# A nanobody against SH3 domain-binding glutamic acid-rich-like protein

We began with a 119-residue nanobody lying across a helix, a strand and neighbouring loops of its target, SH3 domain-binding glutamic acid-rich-like protein.

Target: MVIKVYFSSVTGIPEVNSRQKLLYSILETKQIKYAIVDVSQDSNKDEKEYMIKYATQSGGTKSQPNPEVPFTPQIFNDGVYCGDYNSFEVANELGTLKEFLKING

Starting nanobody: EVQLVESGGGLVQPGGSLRLSCAASGRSFSNYNMGWFRQAPGQEREFVALIRSVFGITDYSDSAKGRFTISRDNAKNTVYLQMNSLKPEDTGVYFCAAQLTSFGDFDYWGQGTQVTVSS

Structure prediction before any mutation:
Amino acid sequence: MVIKVYFSSVTGIPEVNSRQKLLYSILETKQIKYAIVDVSQDSNKDEKEYMIKYATQSGGTKSQPNPEVPFTPQIFNDGVYCGDYNSFEVANELGTLKEFLKING
Amino acid sequence: EVQLVESGGGLVQPGGSLRLSCAASGRSFSNYNMGWFRQAPGQEREFVALIRSVFGITDYSDSAKGRFTISRDNAKNTVYLQMNSLKPEDTGVYFCAAQLTSFGDFDYWGQGTQVTVSS
């Protein structure tokens, strides 16, 4: 069971970069086990294609609410889609992160 | 699968400096957190430094803080440990390690490179 976060280290969109930093901070503070995939790297092309195929939430921004390719971050657990940053943030605020991340006890 | 090969170890006087390198082979190096560990004879392997796969985040043991600097070059699939102000207590075999899952185990280990700090 591995939480996988799809990430871009090369983003020109400040809102996307801020979301990625906040996601990282929350995962670290809560000591949630997770792996990273940097979709800006050519070696991760197959993983990027997987994210594009299965991430159904766009991760849109105010200036680009409906991007043609889902914006990062996108969160999966063992290949099963969990959601984008906004869904993660809501789950964190409600105290339901385990359910959002599909971590069973 | 990742293979790790350390280099740069050697004999150095107290107060001296060494730079260790760890060459990684395999795809997806950029996804791994990379760490350095060390082991003195008769001692358990101990953590020295970690560099996360993202944001350039680093972490150091108390003994390494202020003296050692971990860095990475994803284009060269290489991680480095710059060791300054070396002390005899730093003597040991230094291992490079790769971790895919933060807060998980380290999955891959190098063979180690010997560092000896002695006059």

Numbering runs sequentially along each chain. CDR1 lay by the target's Asp38, Gln41 and Asn44. CDR2 covered the target's Phe7 and Tyr24, with its Arg52 forming a salt bridge to Glu28, while CDR3 followed the target from Gln31 to Ala35. Every structure and binding outcome here was computed, not measured.

## V54I

The first step, V54I in CDR2, left predicted binding about the same. Valine had nestled against the target's Phe7, Tyr24 and Ile36. The longer isoleucine kept the aromatic partners but lost Ile36, so we retained valine.

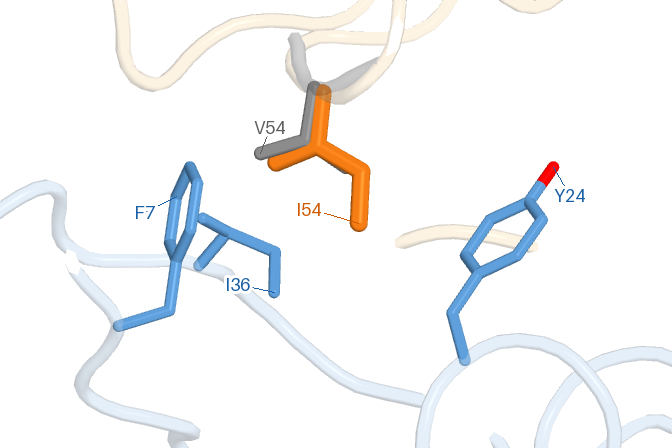
V54I near the target's Phe7, Tyr24 and Ile36, with the old side chain gray, the new one orange and target residues blue. These views use one predicted model apiece and draw its polar contacts as dashes; the text counts only contacts that most of the models share.

## F103N

F103N, in CDR3, was predicted to strengthen binding. Phenylalanine had rested against the target's Glu28, Gln31 and Tyr34. Asparagine instead hydrogen-bonded to the backbone of Ile32 and touched Lys33. A small amide probably suited this polar loop better than a ring, and we carried it forward.

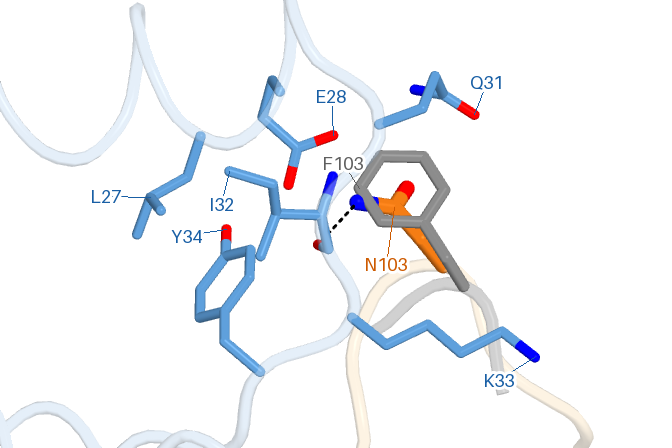
F103N beside the target's Glu28 and Gln31 through Tyr34.

## T101I

With T101I, the prediction hardly moved. Isoleucine preserved threonine's contacts with the target's Lys33 and Tyr34 and reached Val2, but the binder's Leu100 lost touch with target Ala35. Gain and loss may have cancelled, and threonine stayed.

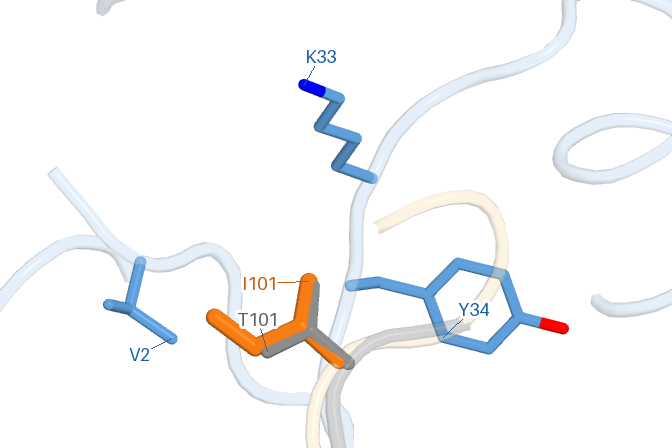
T101I with the target's Val2, Lys33 and Tyr34.

## S53G/L100Y

S53G/L100Y was predicted to boost binding greatly. In CDR2, serine had grazed the target's Ile36, and glycine brushed Phe7 too. In CDR3, tyrosine met target Ala35, as leucine could. The binder's Asn103 gained target Gln31, while Arg52 lost its salt bridge and Phe55 left target Tyr24.

Glycine's flexibility or tyrosine's broad ring may have improved the fit, but neither was tested alone. This became the best design so far.

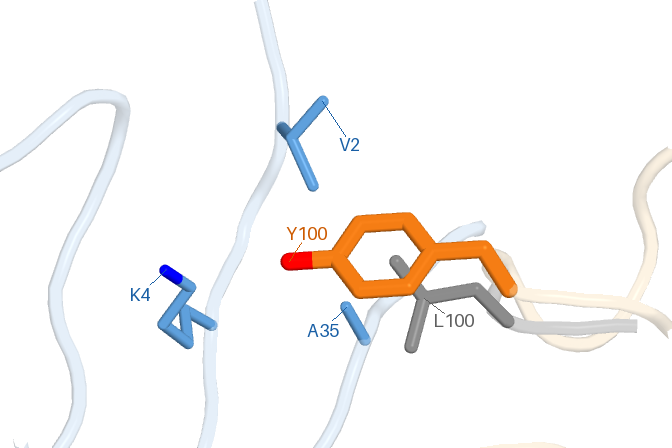
L100Y with the target's Val2, Lys4 and Ala35.

## S102R

S102R came out far behind in the prediction. Like serine, arginine touched the target's Tyr34 and shared a backbone-to-backbone hydrogen bond with it. It also reached Ile36, while the binder's Val54 lost target Tyr24. Perhaps the long side chain disturbed CDR2's seating. We kept serine.

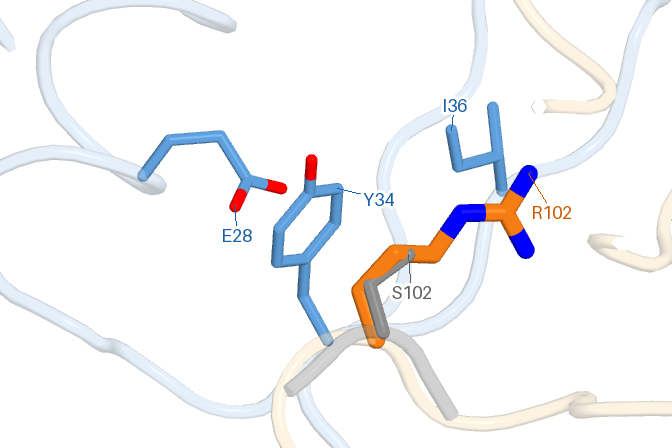
S102R near the target's Glu28, Tyr34 and Ile36.

## S30N/N103S

The modelled interaction got much weaker with S30N/N103S, and we dropped the pair. Ser30, in CDR1, had touched the target's Gln41, and Asn103 had bonded to the backbone of Ile32. Serine might be too short for that bond, but the variant could not be placed reliably, and either substitution could have been responsible.

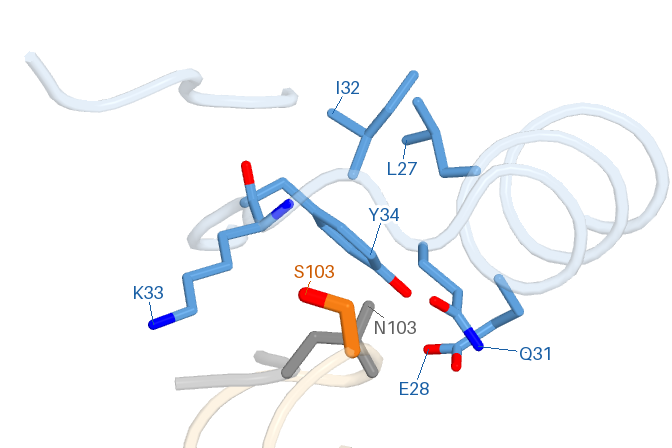
N103S beside the target's Glu28 and Gln31 through Tyr34.

## N31Q

N31Q, in CDR1, was predicted to weaken binding. Asparagine had touched the target's Ile36 and hydrogen-bonded to Asn44 and the backbone of Asp38. Glutamine kept only the Asn44 bond, and the binder's Ser30 lost target Gln41. One extra carbon apparently put the amide out of register, so asparagine remained.

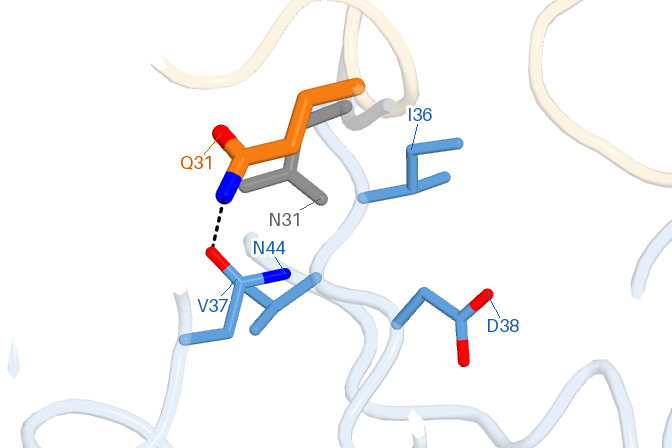
N31Q among the target's Ile36, Val37, Asp38 and Asn44.

## N103Q/G104W

The N103Q/G104W variant was predicted to bind far more weakly and was set aside. Asn103 had fitted against the target's Gln31 to Lys33, with Gly104 just skimming Lys33. Enlarging both may have crowded that loop, though no dependable arrangement emerged to show it.

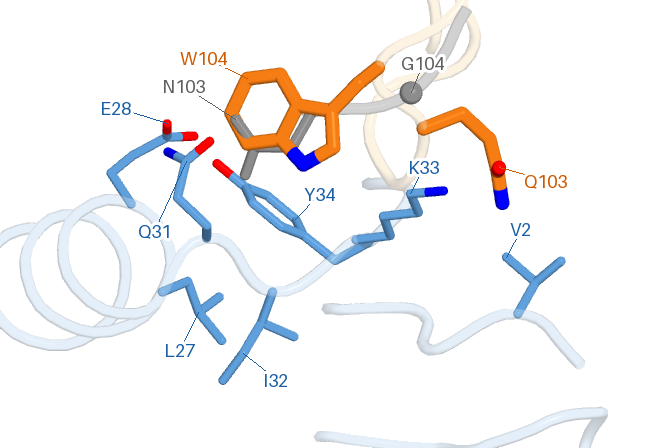
N103Q/G104W laid onto the earlier design's pose, near the target's Val2 and Gln31 through Tyr34.

## N103G

N103G came out behind in the prediction. Glycine gave up asparagine's hold on the target's Gln31 and Ile32 backbone and only grazed Lys33, although the binder's Arg52 regained its salt bridge. This suggested that the amide itself contributed, and we kept it.

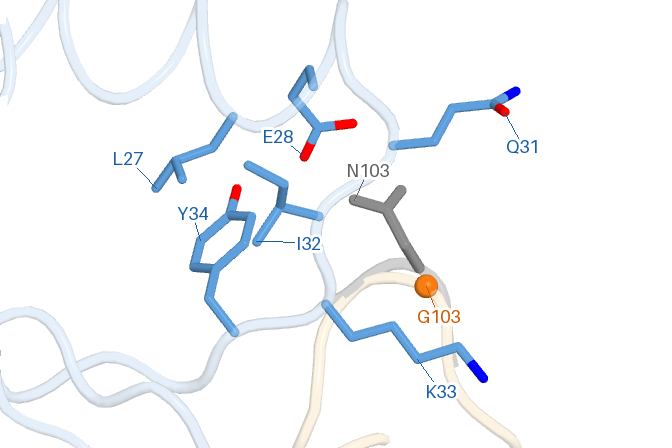
N103G beside the target's Gln31, Ile32 and Lys33.

## N103Y

N103Y was predicted to diminish binding sharply. Tyrosine still touched the target's Gln31 but traded Ile32 and Lys33 for hydrogen bonds to Glu28's side chain and backbone. The Arg52 salt bridge also returned. Like phenylalanine, this ring leaned toward the helix, seemingly a poorer place than the loop, so asparagine stayed.

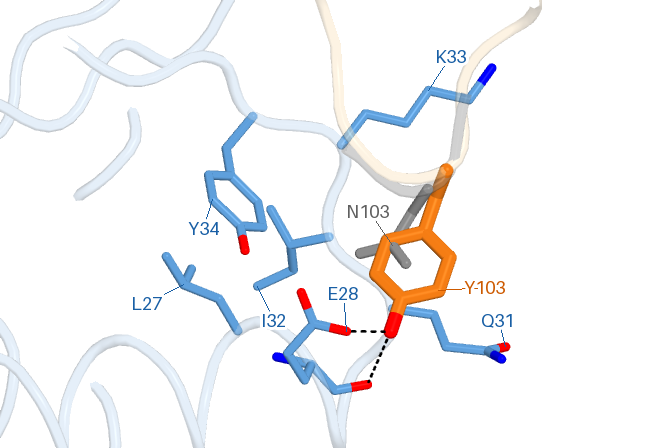
N103Y beside the target's Glu28 and Gln31 through Tyr34.

## S102P

With S102P, the modelled interaction got far weaker, and we discarded it. Serine had paired its backbone with that of the target's Tyr34. Proline lacks a backbone NH and restricts the chain, which could disrupt such pairing, although the variant's position on the target was too uncertain to confirm this.

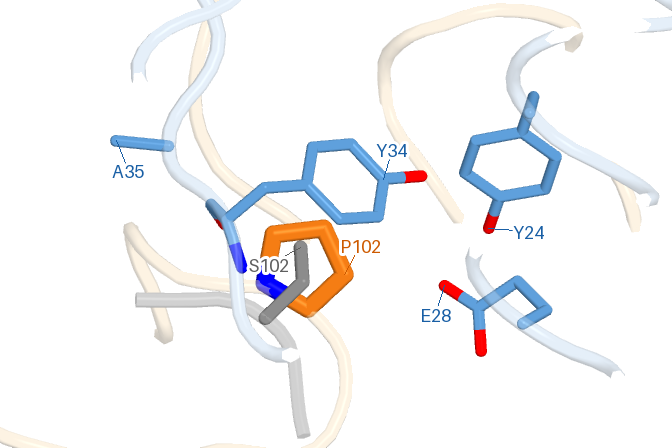
S102P near the target's Tyr24, Glu28, Tyr34 and Ala35.

## S30K

S30K was predicted to weaken binding substantially. Lysine touched the target's Gln41 just as serine had, and the binder's Asn103 added a hydrogen bond to target Glu28. Those contacts did not explain the decline. We retained serine.

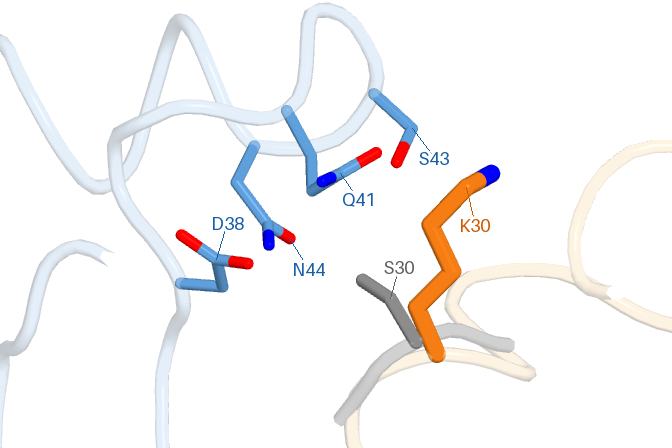
S30K with the target's Asp38, Gln41, Ser43 and Asn44.

## N31D/S102T

N31D/S102T fell far behind in the prediction and was not kept. Aspartate preserved asparagine's contacts with the target's Ile36, Asp38 and Asn44, threonine preserved serine's with Tyr34, and the Arg52 salt bridge reappeared. The contacts offered no explanation. Negative charge near Asp38, or threonine's branching, might have been the cost.

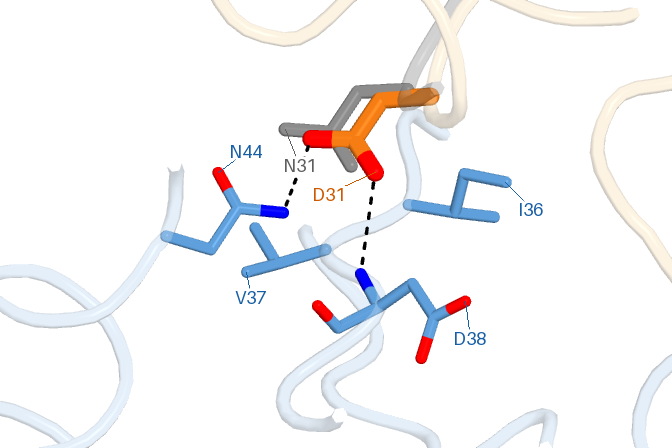
N31D among the target's Ile36, Val37, Asp38 and Asn44.

## N31D/I57F

N31D/I57F was also predicted to bind much more weakly, and we left it out. Aspartate held asparagine's contacts and added target Val37, while phenylalanine in CDR2 met target Tyr24, as isoleucine had. The binder's Val54 exchanged Tyr24 for target Ser9, Ser28 bonded to target Ser43, and the salt bridge re-formed. Aspartate's charge was again a suspect, but it was never tested alone.

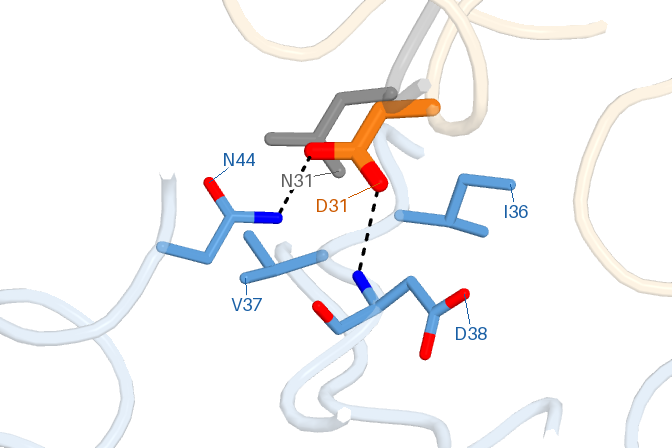
N31D with the target's Ile36 through Asp38 and Asn44.

## G53D/S102N

G53D/S102N was predicted to diminish binding greatly. Aspartate grazed the target's Ile36 but, unlike glycine, missed Phe7. Asn102 kept serine's backbone pairing and added a hydrogen bond to target Tyr34.

Elsewhere, the binder's Phe55 swapped target Phe7 for Tyr24, its Asn31 left Ile36, and its Arg52 and Asn103 engaged target Glu28. A charge near the hydrophobic patch may have shifted the fit, but the substitutions' effects could not be separated. Neither was retained.

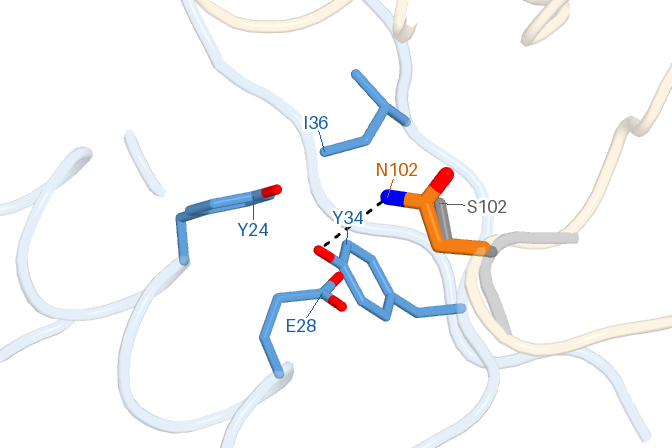
S102N near the target's Tyr24, Glu28, Tyr34 and Ile36.

## N31I

The modelled interaction got much weaker with N31I, which we did not keep. Isoleucine only brushed the target's Ile36, Val37 and Asn44. Its nonpolar side chain could not reproduce asparagine's hydrogen bonds to Asp38 and Asn44, the likely cost despite a new bond from the binder's Asn103 to target Glu28.

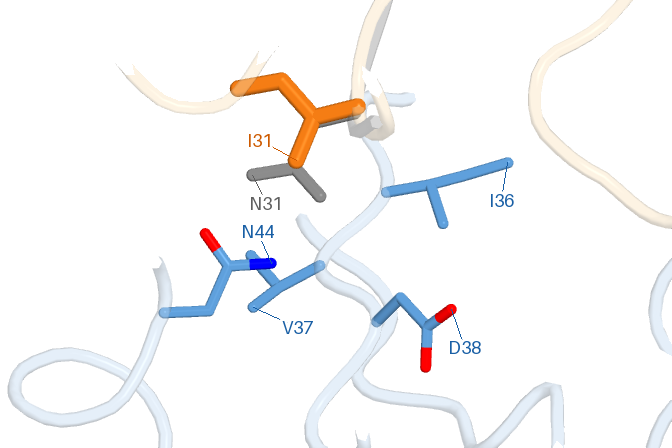
N31I among the target's Ile36, Val37, Asp38 and Asn44.

## S53G/L100Y/F103N

The best design overall carried S53G/L100Y/F103N. It was predicted to bind far more tightly than the starting nanobody, with a confidently modelled interface.

Final nanobody: EVQLVESGGGLVQPGGSLRLSCAASGRSFSNYNMGWFRQAPGQEREFVALIRGVFGITDYSDSAKGRFTISRDNAKNTVYLQMNSLKPEDTGVYFCAAQYTSNGDFDYWGQGTQVTVSS

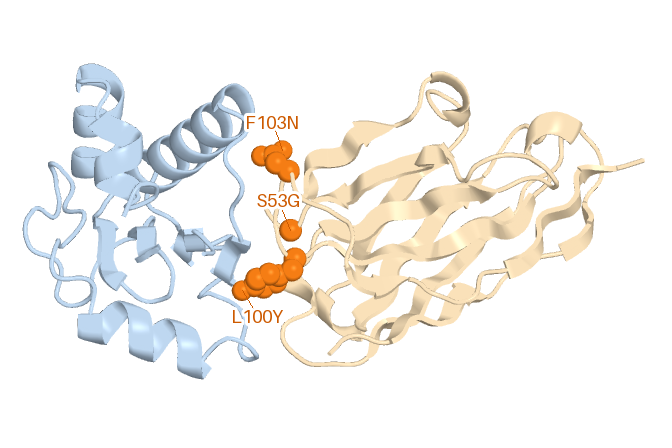
The final complex, with the target pale blue, the binder pale orange and side chains differing from the start as orange spheres.

So what did this target want? The predictions favored short, neutral amides at binder positions 31 and 103, each hydrogen-bonded to target backbone, at Asp38 and Ile32 respectively. They favored small serines at binder positions 30 and 102, the latter paired with the backbone of target Tyr34. The binder's hydrophobic Val54, Phe55 and Ile57 covered the target's patch around Phe7 and Tyr24, and Gly53 with Tyr100 was favored as a pair. Isoleucine at binder position 54 or 101 made little difference.

The predictions argued against rings or glycine at 103, glutamine or isoleucine at 31, lysine at 30, and arginine or proline at 102, and less certainly against aspartate at 31 or 53. Extra bonds to the target's Glu28 never accompanied a predicted gain. What the predictions favored was compact side chains that met the target's exposed backbone.